The target was a thioredoxin family protein from Hyalangium.

Target sequence: MSGKPQEVNGEALARAVASSPVPVLVDLWAPWCAPCRAATPVVEAVGKAQAGRLLVLKLNTDEHPQAASALGVRGIPTFVVYAQGREVARRSGLMPRAEMERWVMEAQGGSAGMRT

Starting nanobody, numbered sequentially rather than by an antibody scheme: QVQLVESGGGSVQAGGSLRLSCAASGNTFSIYGMGWFRQAPGKEREGVAALERNSGTTYYADSVKGRFTVSLDNAKNTVYLQMNSLKPEDTALYYCAALALRRLSSTGSPYSEFYWGQGTQVTVSA

Here is the predicted structure of the unmutated complex.
């Protein structure tokens, strides 16, 4: 895996979450969302830095609104981390690369507690 | 705190034209984008056209490129959708949408919140 974010629909997202041997970072976004576009290079950099250890997916909420609704997305960008088929962290809003790297690593670190 | 009201829907024959309007009211300062979605019976809602207020950048679904034009009257906070060369496949409930820029109180992180209108019906007969 190159760590490059992969575009998915709701079915592909669910399949990847269920079957991924590594944690999954999901970027929920839309093309006309300015903070979402600013987050794209951040998400790309995080995925590249963790190639082979993190699967990065993007879901376009304009193209897949039912999947976005099922995930309870109210604002974008929203980032969700899954580990072993389970949501372990969720956070909305643009964040700097170092903050996202830290947040993703903390979510992976095996904490039994849920993050909100 | 933002209200969107669509108008201009109706019935036309194939090849005809309609112009939809959507007026935004309330706290419109934070709205940086406005656009249109549609939902046909038995299908998912899909994006049709959108416009960014400041840059004027427009976005169109492939199925409507060359036939539909989105535009904005900033003074009236009103987005329009000019629909030409209408086809039966364009029959749908058309929703106005707006993106408002927000910041999370806990971190200051910017994000966008969606606002939706109630929809206006467009019916295109063969």
């Amino acid at each position: 895996m190159s760590g490059k974010p992969q575009e998915v629909n709701g079915e592909a997202l669910a399949r990847a979450v269920a079957s991924s041997p590594v944690p999954v970072l999901v970027d929920l976004w839309a093309p006309w969302c300015a903070p979402c576009r600013a987050a794209t290079p951040v998400v790309e950099a995080v995925g590249k830095a963790q190639a082979g250890r993190l699967l990065v997916l993007k879901l376009n909420t304009d193209e897949h609104p039912q999947a976005a609704s099922a995930l309870g997305v109210r604002g974008i960008p929203t980032f969700v981390v899954y580990a072993q088929g389970r949501e372990v962290a969720r956070r909305s809003g643009l964040m700097p690369r170092a903050e996202m790297e830290r947040w993703v690593m903390e979510a992976q670190g095996g904490s039994a507690g849920m993050r909100t | 705190q933002v209200q969107l009201v669509e108008s201009g829907g109706g019935s036309v024959q194939a090849g005809g034209s309609l112009r939809l309007s959507c007026a935004a009211s309330g706290n419109t300062f934070s709205i940086y984008g406005m656009g249109w979605f549609r939902q046909a019976p038995g299908k998912e809602r899909e994006g049709v056209a959108a416009l960014e207020r400041n840059s004027g950048t427009t976005y169109y679904a492939d199925s409507v490129k060359g036939r539909f034009t989105v535009s904005l009257d900033n003074a009236k906070n009103t987005v329009y959708l000019q629909m030409n060369s209408l086809k039966p496949e364009d029959t749908a409930l058309y929703y106005c949408a707006a993106l408002a820029l927000r910041r999370l109180s806990s971190t200051g992180s910017p994000y966008s919140e969606f606002y939706w209108g109630q929809g206006t019906q467009v019916t295109v007969s063969a």

All structures and binding effects described here came from computation, and none was measured.

The CDR3 mutation p.Thr107Val in the binder was predicted to weaken binding relative to the starting design, which served as the current lead. Thr107 had only grazed Arg91, on a strand of the target, and the valine candidate could not be placed reliably. Valine has nearly the shape of threonine but lacks its hydroxyl, so a polar group may have suited the surroundings of the arginine better.

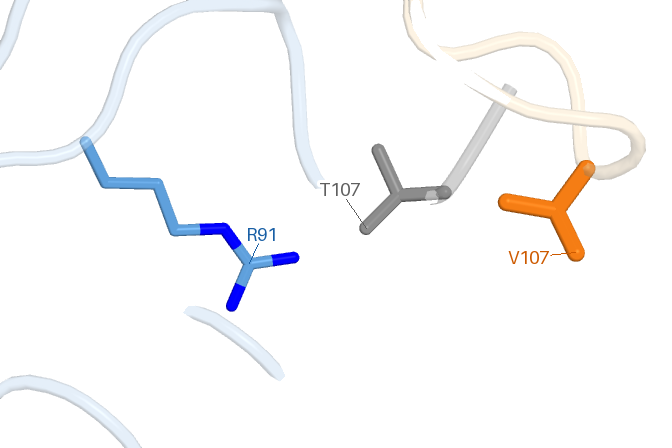
Binder p.Thr107Val laid onto the earlier design's pose near target Arg91, with the old side chain in gray, the new one in orange and the target in blue. Each close-up shows one of several predicted models, with close polar atoms joined by dashes; only those that persist from model to model count as bonds in the text.

Comparing p.Leu101Val with the current lead gave the lead a large advantage in predicted binding. Leu101, in CDR3, had rested against the target's helical Pro35, while the candidate yielded no dependable model of the complex. Valine is also hydrophobic, but it is shorter and branches closer to the backbone, and it probably could not reproduce leucine's fit against the proline ring.

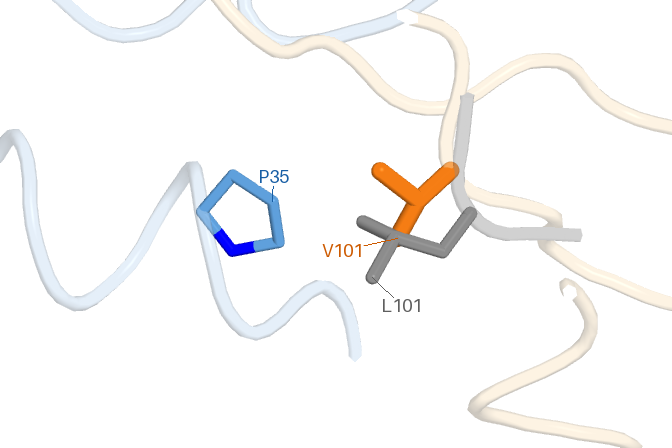
Binder p.Leu101Val shown with target Pro35.

With p.Leu99Lys in the binder, the complex was predicted to be much less stable. Leu99 of CDR3 had packed against the target's Trp32 and Cys33, in the loop at the thioredoxin active-site motif. The lysine candidate's position on the target was uncertain. A long, charged side chain was presumably a poor substitute for a compact, nonpolar one against these residues.

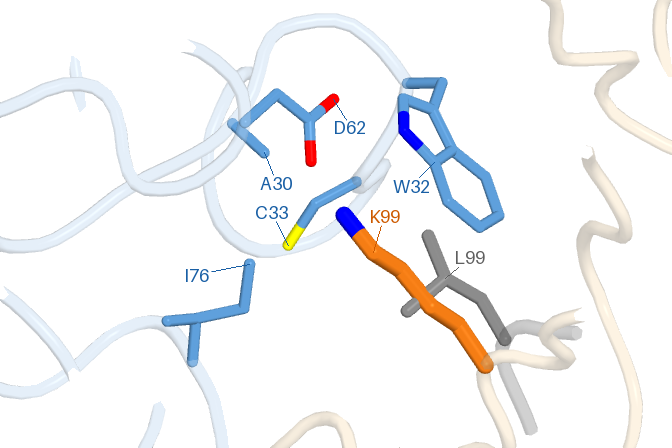
Binder p.Leu99Lys with target Ala30, Trp32, Cys33, Asp62 and Ile76.

For the p.Gly35Val candidate, expected binding was far weaker than the current lead's. The binder's Gly35, in CDR1, had been just within reach of the target's Trp32, and no trustworthy arrangement emerged with valine. Having no side chain, glycine may have left room that the bulky tryptophan or neighboring binder residues needed.

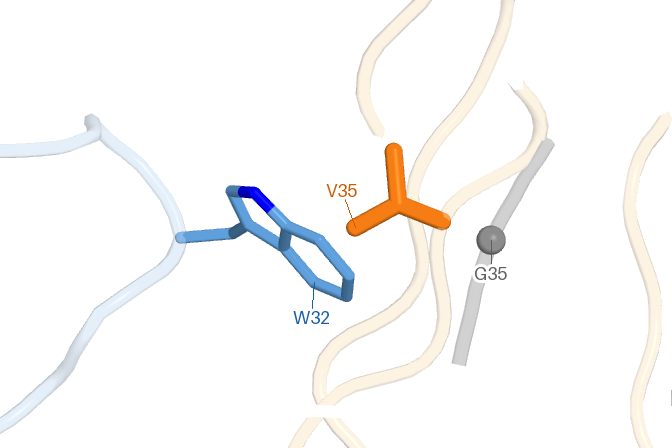
Binder p.Gly35Val laid onto the earlier design's pose near target Trp32.

Introducing p.Leu101Met into the binder decreased its predicted affinity. Leucine's contact with the target's Pro35 again gave way to an uncertain complex, although the penalty was smaller than with valine. Methionine is nonpolar and long enough to reach, but unbranched and flexible. Together, the two substitutions suggested that leucine's shape mattered beyond its hydrophobicity.

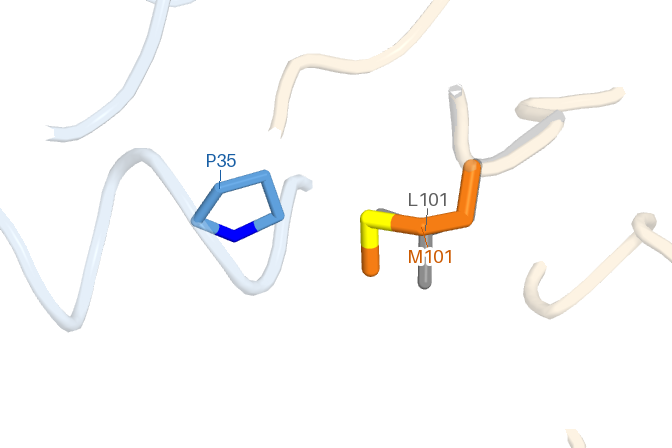
Binder p.Leu101Met shown with target Pro35.

For modelled binding, p.Gly33Tyr was detrimental. The binder's Gly33, also in CDR1, had lain at the edge of contact with the target's Trp32. Aromatic rings can stack favorably, but this candidate produced no reliable binding geometry. The tyrosine may have crowded the tryptophan or disturbed a loop shape that depended on glycine.

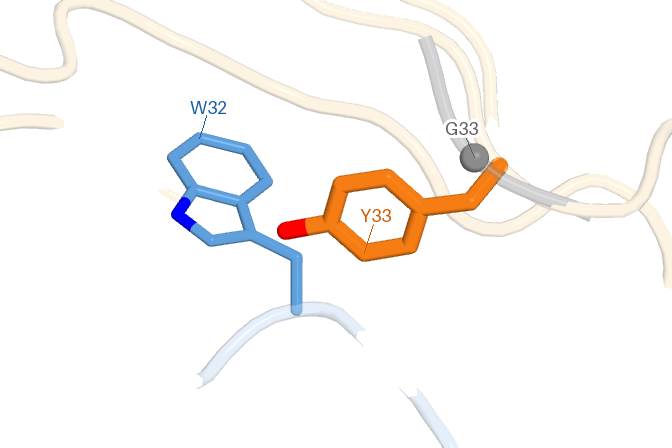
Binder p.Gly33Tyr beside target Trp32.

The CDR3 mutation p.Ser112Arg was predicted to weaken binding severely. Ser112 had formed a backbone-to-backbone hydrogen bond with Ile76, in a loop of the target, whereas the arginine candidate could not be positioned with confidence. Arginine has the same backbone groups, so the likely difficulty was fitting a large, charged side chain where the two main chains came close.

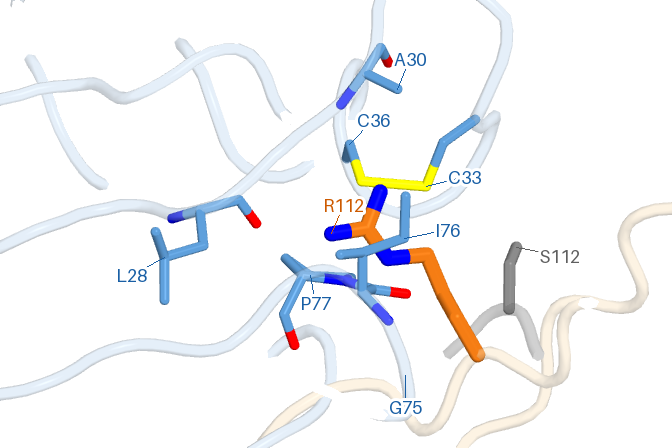
Binder p.Ser112Arg laid onto the earlier design's pose, with target residues including Cys33, Cys36, Gly75, Ile76 and Pro77.

Setting p.Phe114Lys against the current lead gave the candidate a large advantage in predicted binding. Phe114, in CDR3, had lain against the target's Trp32 and Ile76; lysine instead formed a salt bridge with Asp62, in a target loop. Elsewhere, packing was lost between binder Tyr32 and target Cys33, binder Glu44 and target Gln66, and binder Tyr59 and target Pro31. Pairing with the acidic side chain apparently outweighed all these losses. This candidate became the current lead, and Lys114 was carried forward.

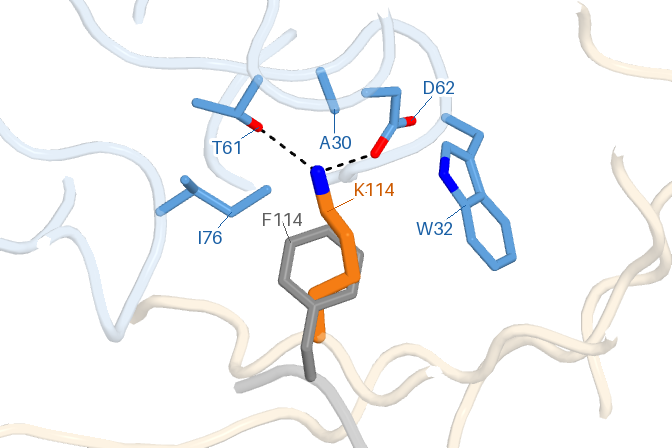
Binder p.Phe114Lys with target Ala30, Trp32, Thr61, Asp62 and Ile76.

With p.Glu52Asp added, the complex was expected to be about as stable as before. Glu52, in CDR2, had made a salt bridge with the target's helical Arg37, and aspartate made it too. The flexible arginine could presumably accommodate a shorter partner as long as the negative charge remained. The lead kept Glu52.

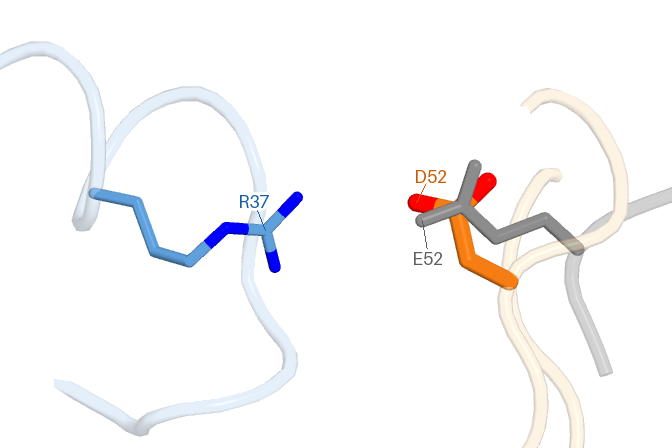
Binder p.Glu52Asp shown with target Arg37.

The p.Leu104Phe candidate was expected to bind more weakly than the current lead. Leu104, in CDR3, had made only glancing contact with Ser92 on a target strand, and phenylalanine settled more fully against it. The extra contact brought no benefit, perhaps because a small polar serine offers little to a large hydrophobic ring. The mutation was dropped.

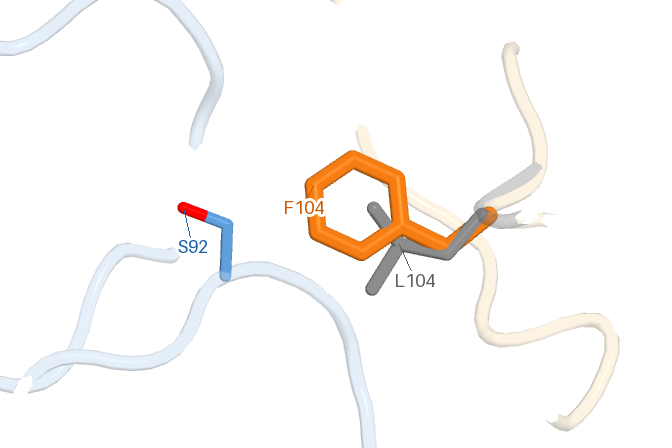
Binder p.Leu104Phe beside target Ser92.

Introducing p.Tyr111Phe lowered the binder's computed affinity, and the lead stayed as it was. Both rings at this CDR3 position lay against Gly75 in a target loop, so the contacts did not explain the difference. The missing hydroxyl may have helped through solvation or by supporting the binder's own loop.

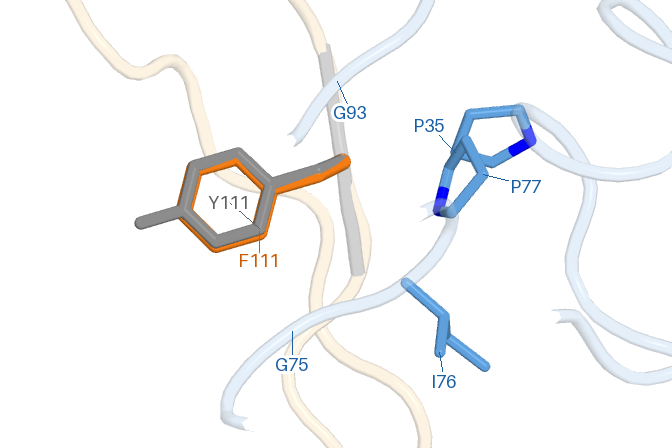
Binder p.Tyr111Phe with target Pro35, Gly75, Ile76, Pro77 and Gly93.

In the predictions, p.Ser112Lys was strongly detrimental to binding. In place of serine's main-chain hydrogen bond with the target's Ile76, there was no dependable model of the complex. Lysine thus behaved as arginine had, supporting the inference that this close approach could not accommodate a long, positive side chain. Whether size or charge was responsible remained unresolved.

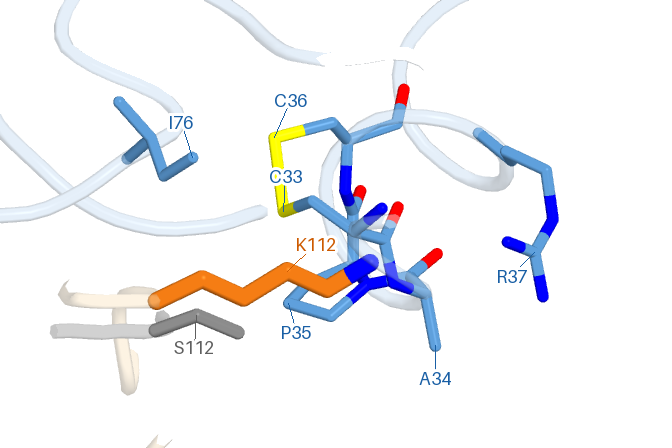
Binder p.Ser112Lys laid onto the earlier design's pose, with target residues including Cys33, Pro35, Cys36 and Ile76.

The CDR3 mutation p.Pro110Val left predicted binding essentially as it was. Pro110 had packed against Leu94 in a target loop and hydrogen-bonded to it, backbone to backbone. Valine kept that bond but leaned on the target's Pro35 instead. One small nonpolar contact seemed to replace another, suggesting that the proline ring was not essential. The lead retained Pro110.

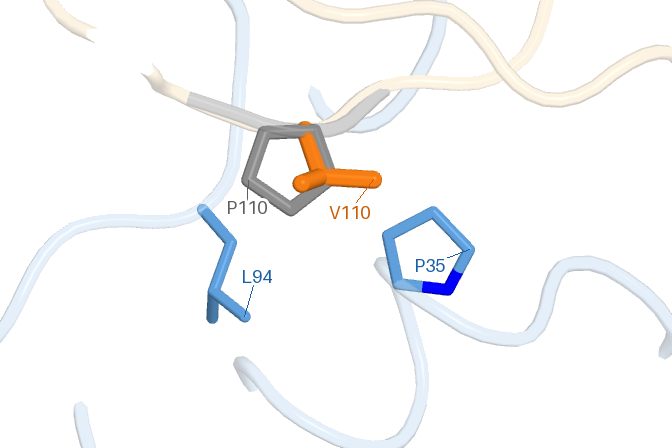
Binder p.Pro110Val with target Pro35 and Leu94.

Between p.Tyr32Asp and the current lead, the advantage in predicted binding went to the candidate. The binder's Tyr32, in CDR1, had rested on the target's helical Ala34 and hydrogen-bonded to its backbone, while aspartate only brushed Ala34 and Pro35. Elsewhere, binder Glu44 regained its contact with target Gln66, and binder Pro110 came against target Pro35. Since the mutated position itself lost contact, removing the large tyrosine may have let the rest of the binder seat better. The candidate became the current lead, carrying Asp32 and Lys114.

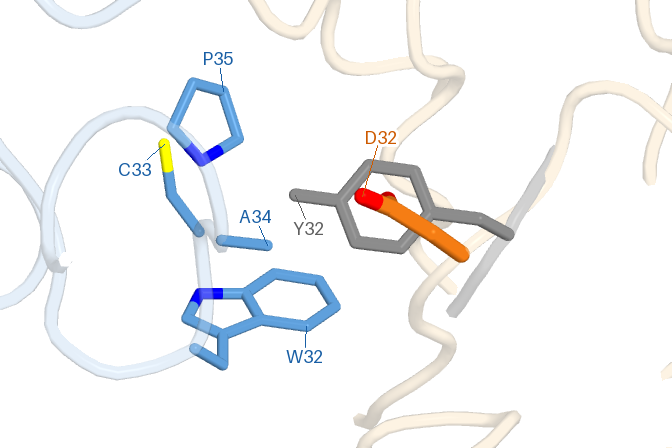
Binder p.Tyr32Asp with target Trp32, Cys33, Ala34 and Pro35.

Once the binder acquired p.Leu104Asp, the complex was predicted to be more stable. Aspartate, like leucine, scarcely reached the target's Ser92, but the contacts nearby changed. Binder Thr107 now packed against target Arg91 and binder Ser109 hydrogen-bonded to that arginine, while binder Pro110 lost its contact with target Pro35. An acidic residue may have helped draw this stretch of CDR3 toward the arginine, although it formed no salt bridge itself. The result also fitted phenylalanine's poor showing at this apparently polar site. Asp104 joined Asp32 and Lys114 in the current lead.

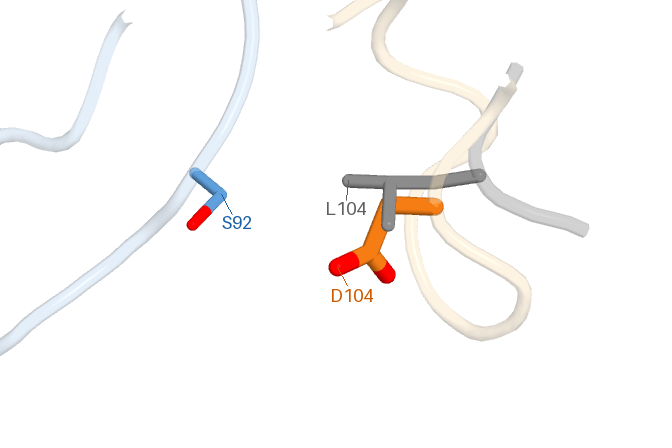
Binder p.Leu104Asp beside target Ser92.

For the p.Leu99Tyr candidate, modelled binding was much weaker than the current lead's. Tyrosine kept leucine's contacts with the target's Trp32 and Cys33, extended to Ala30 and Ile76, and hydrogen-bonded to Asp62. However, binder Glu44 lost target Gln66. Binder Tyr59 came against target Arg37 but gave up the packing and backbone hydrogen bond that it had with target Pro31 in the current lead. The larger ring probably wedged the partners out of their preferred alignment, and it may have competed with binder Lys114 for Asp62. As with lysine, replacing the compact leucine appeared costly, and Leu99 stayed.

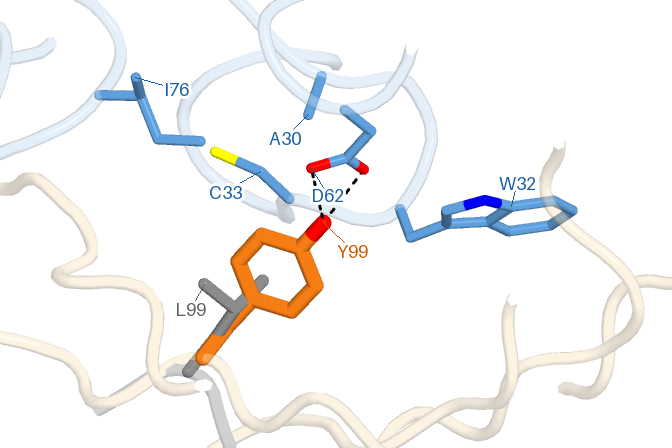
Binder p.Leu99Tyr with target Ala30, Trp32, Cys33, Asp62 and Ile76.

Introducing p.Asp32His left the binder's predicted affinity about unchanged. Histidine lay against the target's Cys33 and Ala34, where aspartate had only skimmed Ala34 and Pro35. The tie suggested that neither negative charge nor closer contact was decisive here, and that the earlier gain had come from replacing tyrosine with something smaller. The lead kept Asp32.

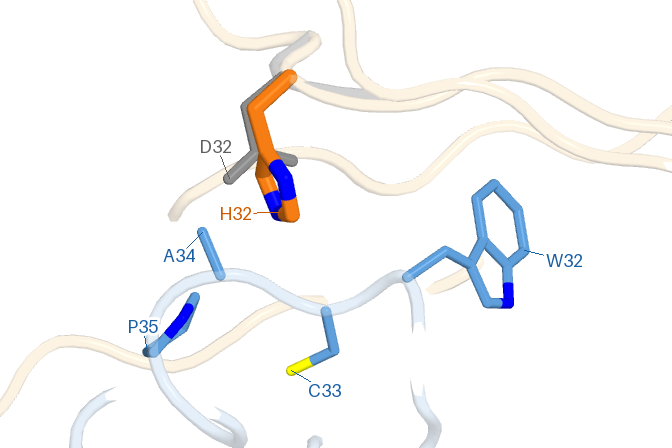
Binder p.Asp32His with target Trp32, Cys33, Ala34 and Pro35.

The best design overall carried p.Tyr32Asp + p.Leu104Asp + p.Phe114Lys. It was predicted to bind far better than the starting nanobody, and its interface was modelled with confidence.

Final sequence: QVQLVESGGGSVQAGGSLRLSCAASGNTFSIDGMGWFRQAPGKEREGVAALERNSGTTYYADSVKGRFTVSLDNAKNTVYLQMNSLKPEDTALYYCAALALRRDSSTGSPYSEKYWGQGTQVTVSA

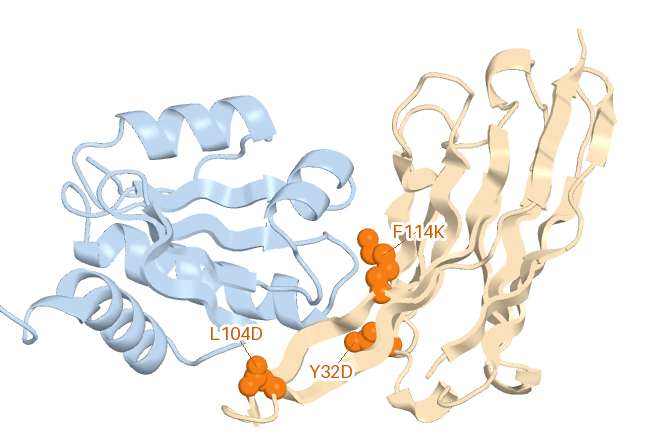
The whole final complex, with the target in pale blue, the binder in pale orange and the side chains that differ from the start as orange spheres.

Taken together, the predictions favored a snug, largely nonpolar fit around the target's Trp32, supplied by binder Phe37, Ala50, Tyr59, Ala97 and Leu99. Leucine was preferred at binder position 99, against target Trp32 and Cys33, and at position 101, against target Pro35. The glycines at binder positions 33 and 35 were best left in place. CDR3 also held the target by its main chain, through binder Pro110 to target Leu94 and binder Ser112 to target Ile76. Position 110 accepted proline or valine, position 111 preferred tyrosine to phenylalanine, and position 112 preferred the small serine.

Around this core, the predictions favored matched charges and polar groups: lysine at binder position 114 for target Asp62, either acidic residue at position 52 for target Arg37, and Asp104, Thr107 and Ser109 along the stretch facing target Arg91 and Ser92. At binder position 32, they favored a residue smaller than tyrosine, with aspartate and histidine about equal. The changes to avoid were long basic side chains at binder positions 99 and 112, added bulk near the target's tryptophan, and greater hydrophobicity at binder positions 104 and 107. Extra contact at a mutated position was not in itself a sign of better predicted binding.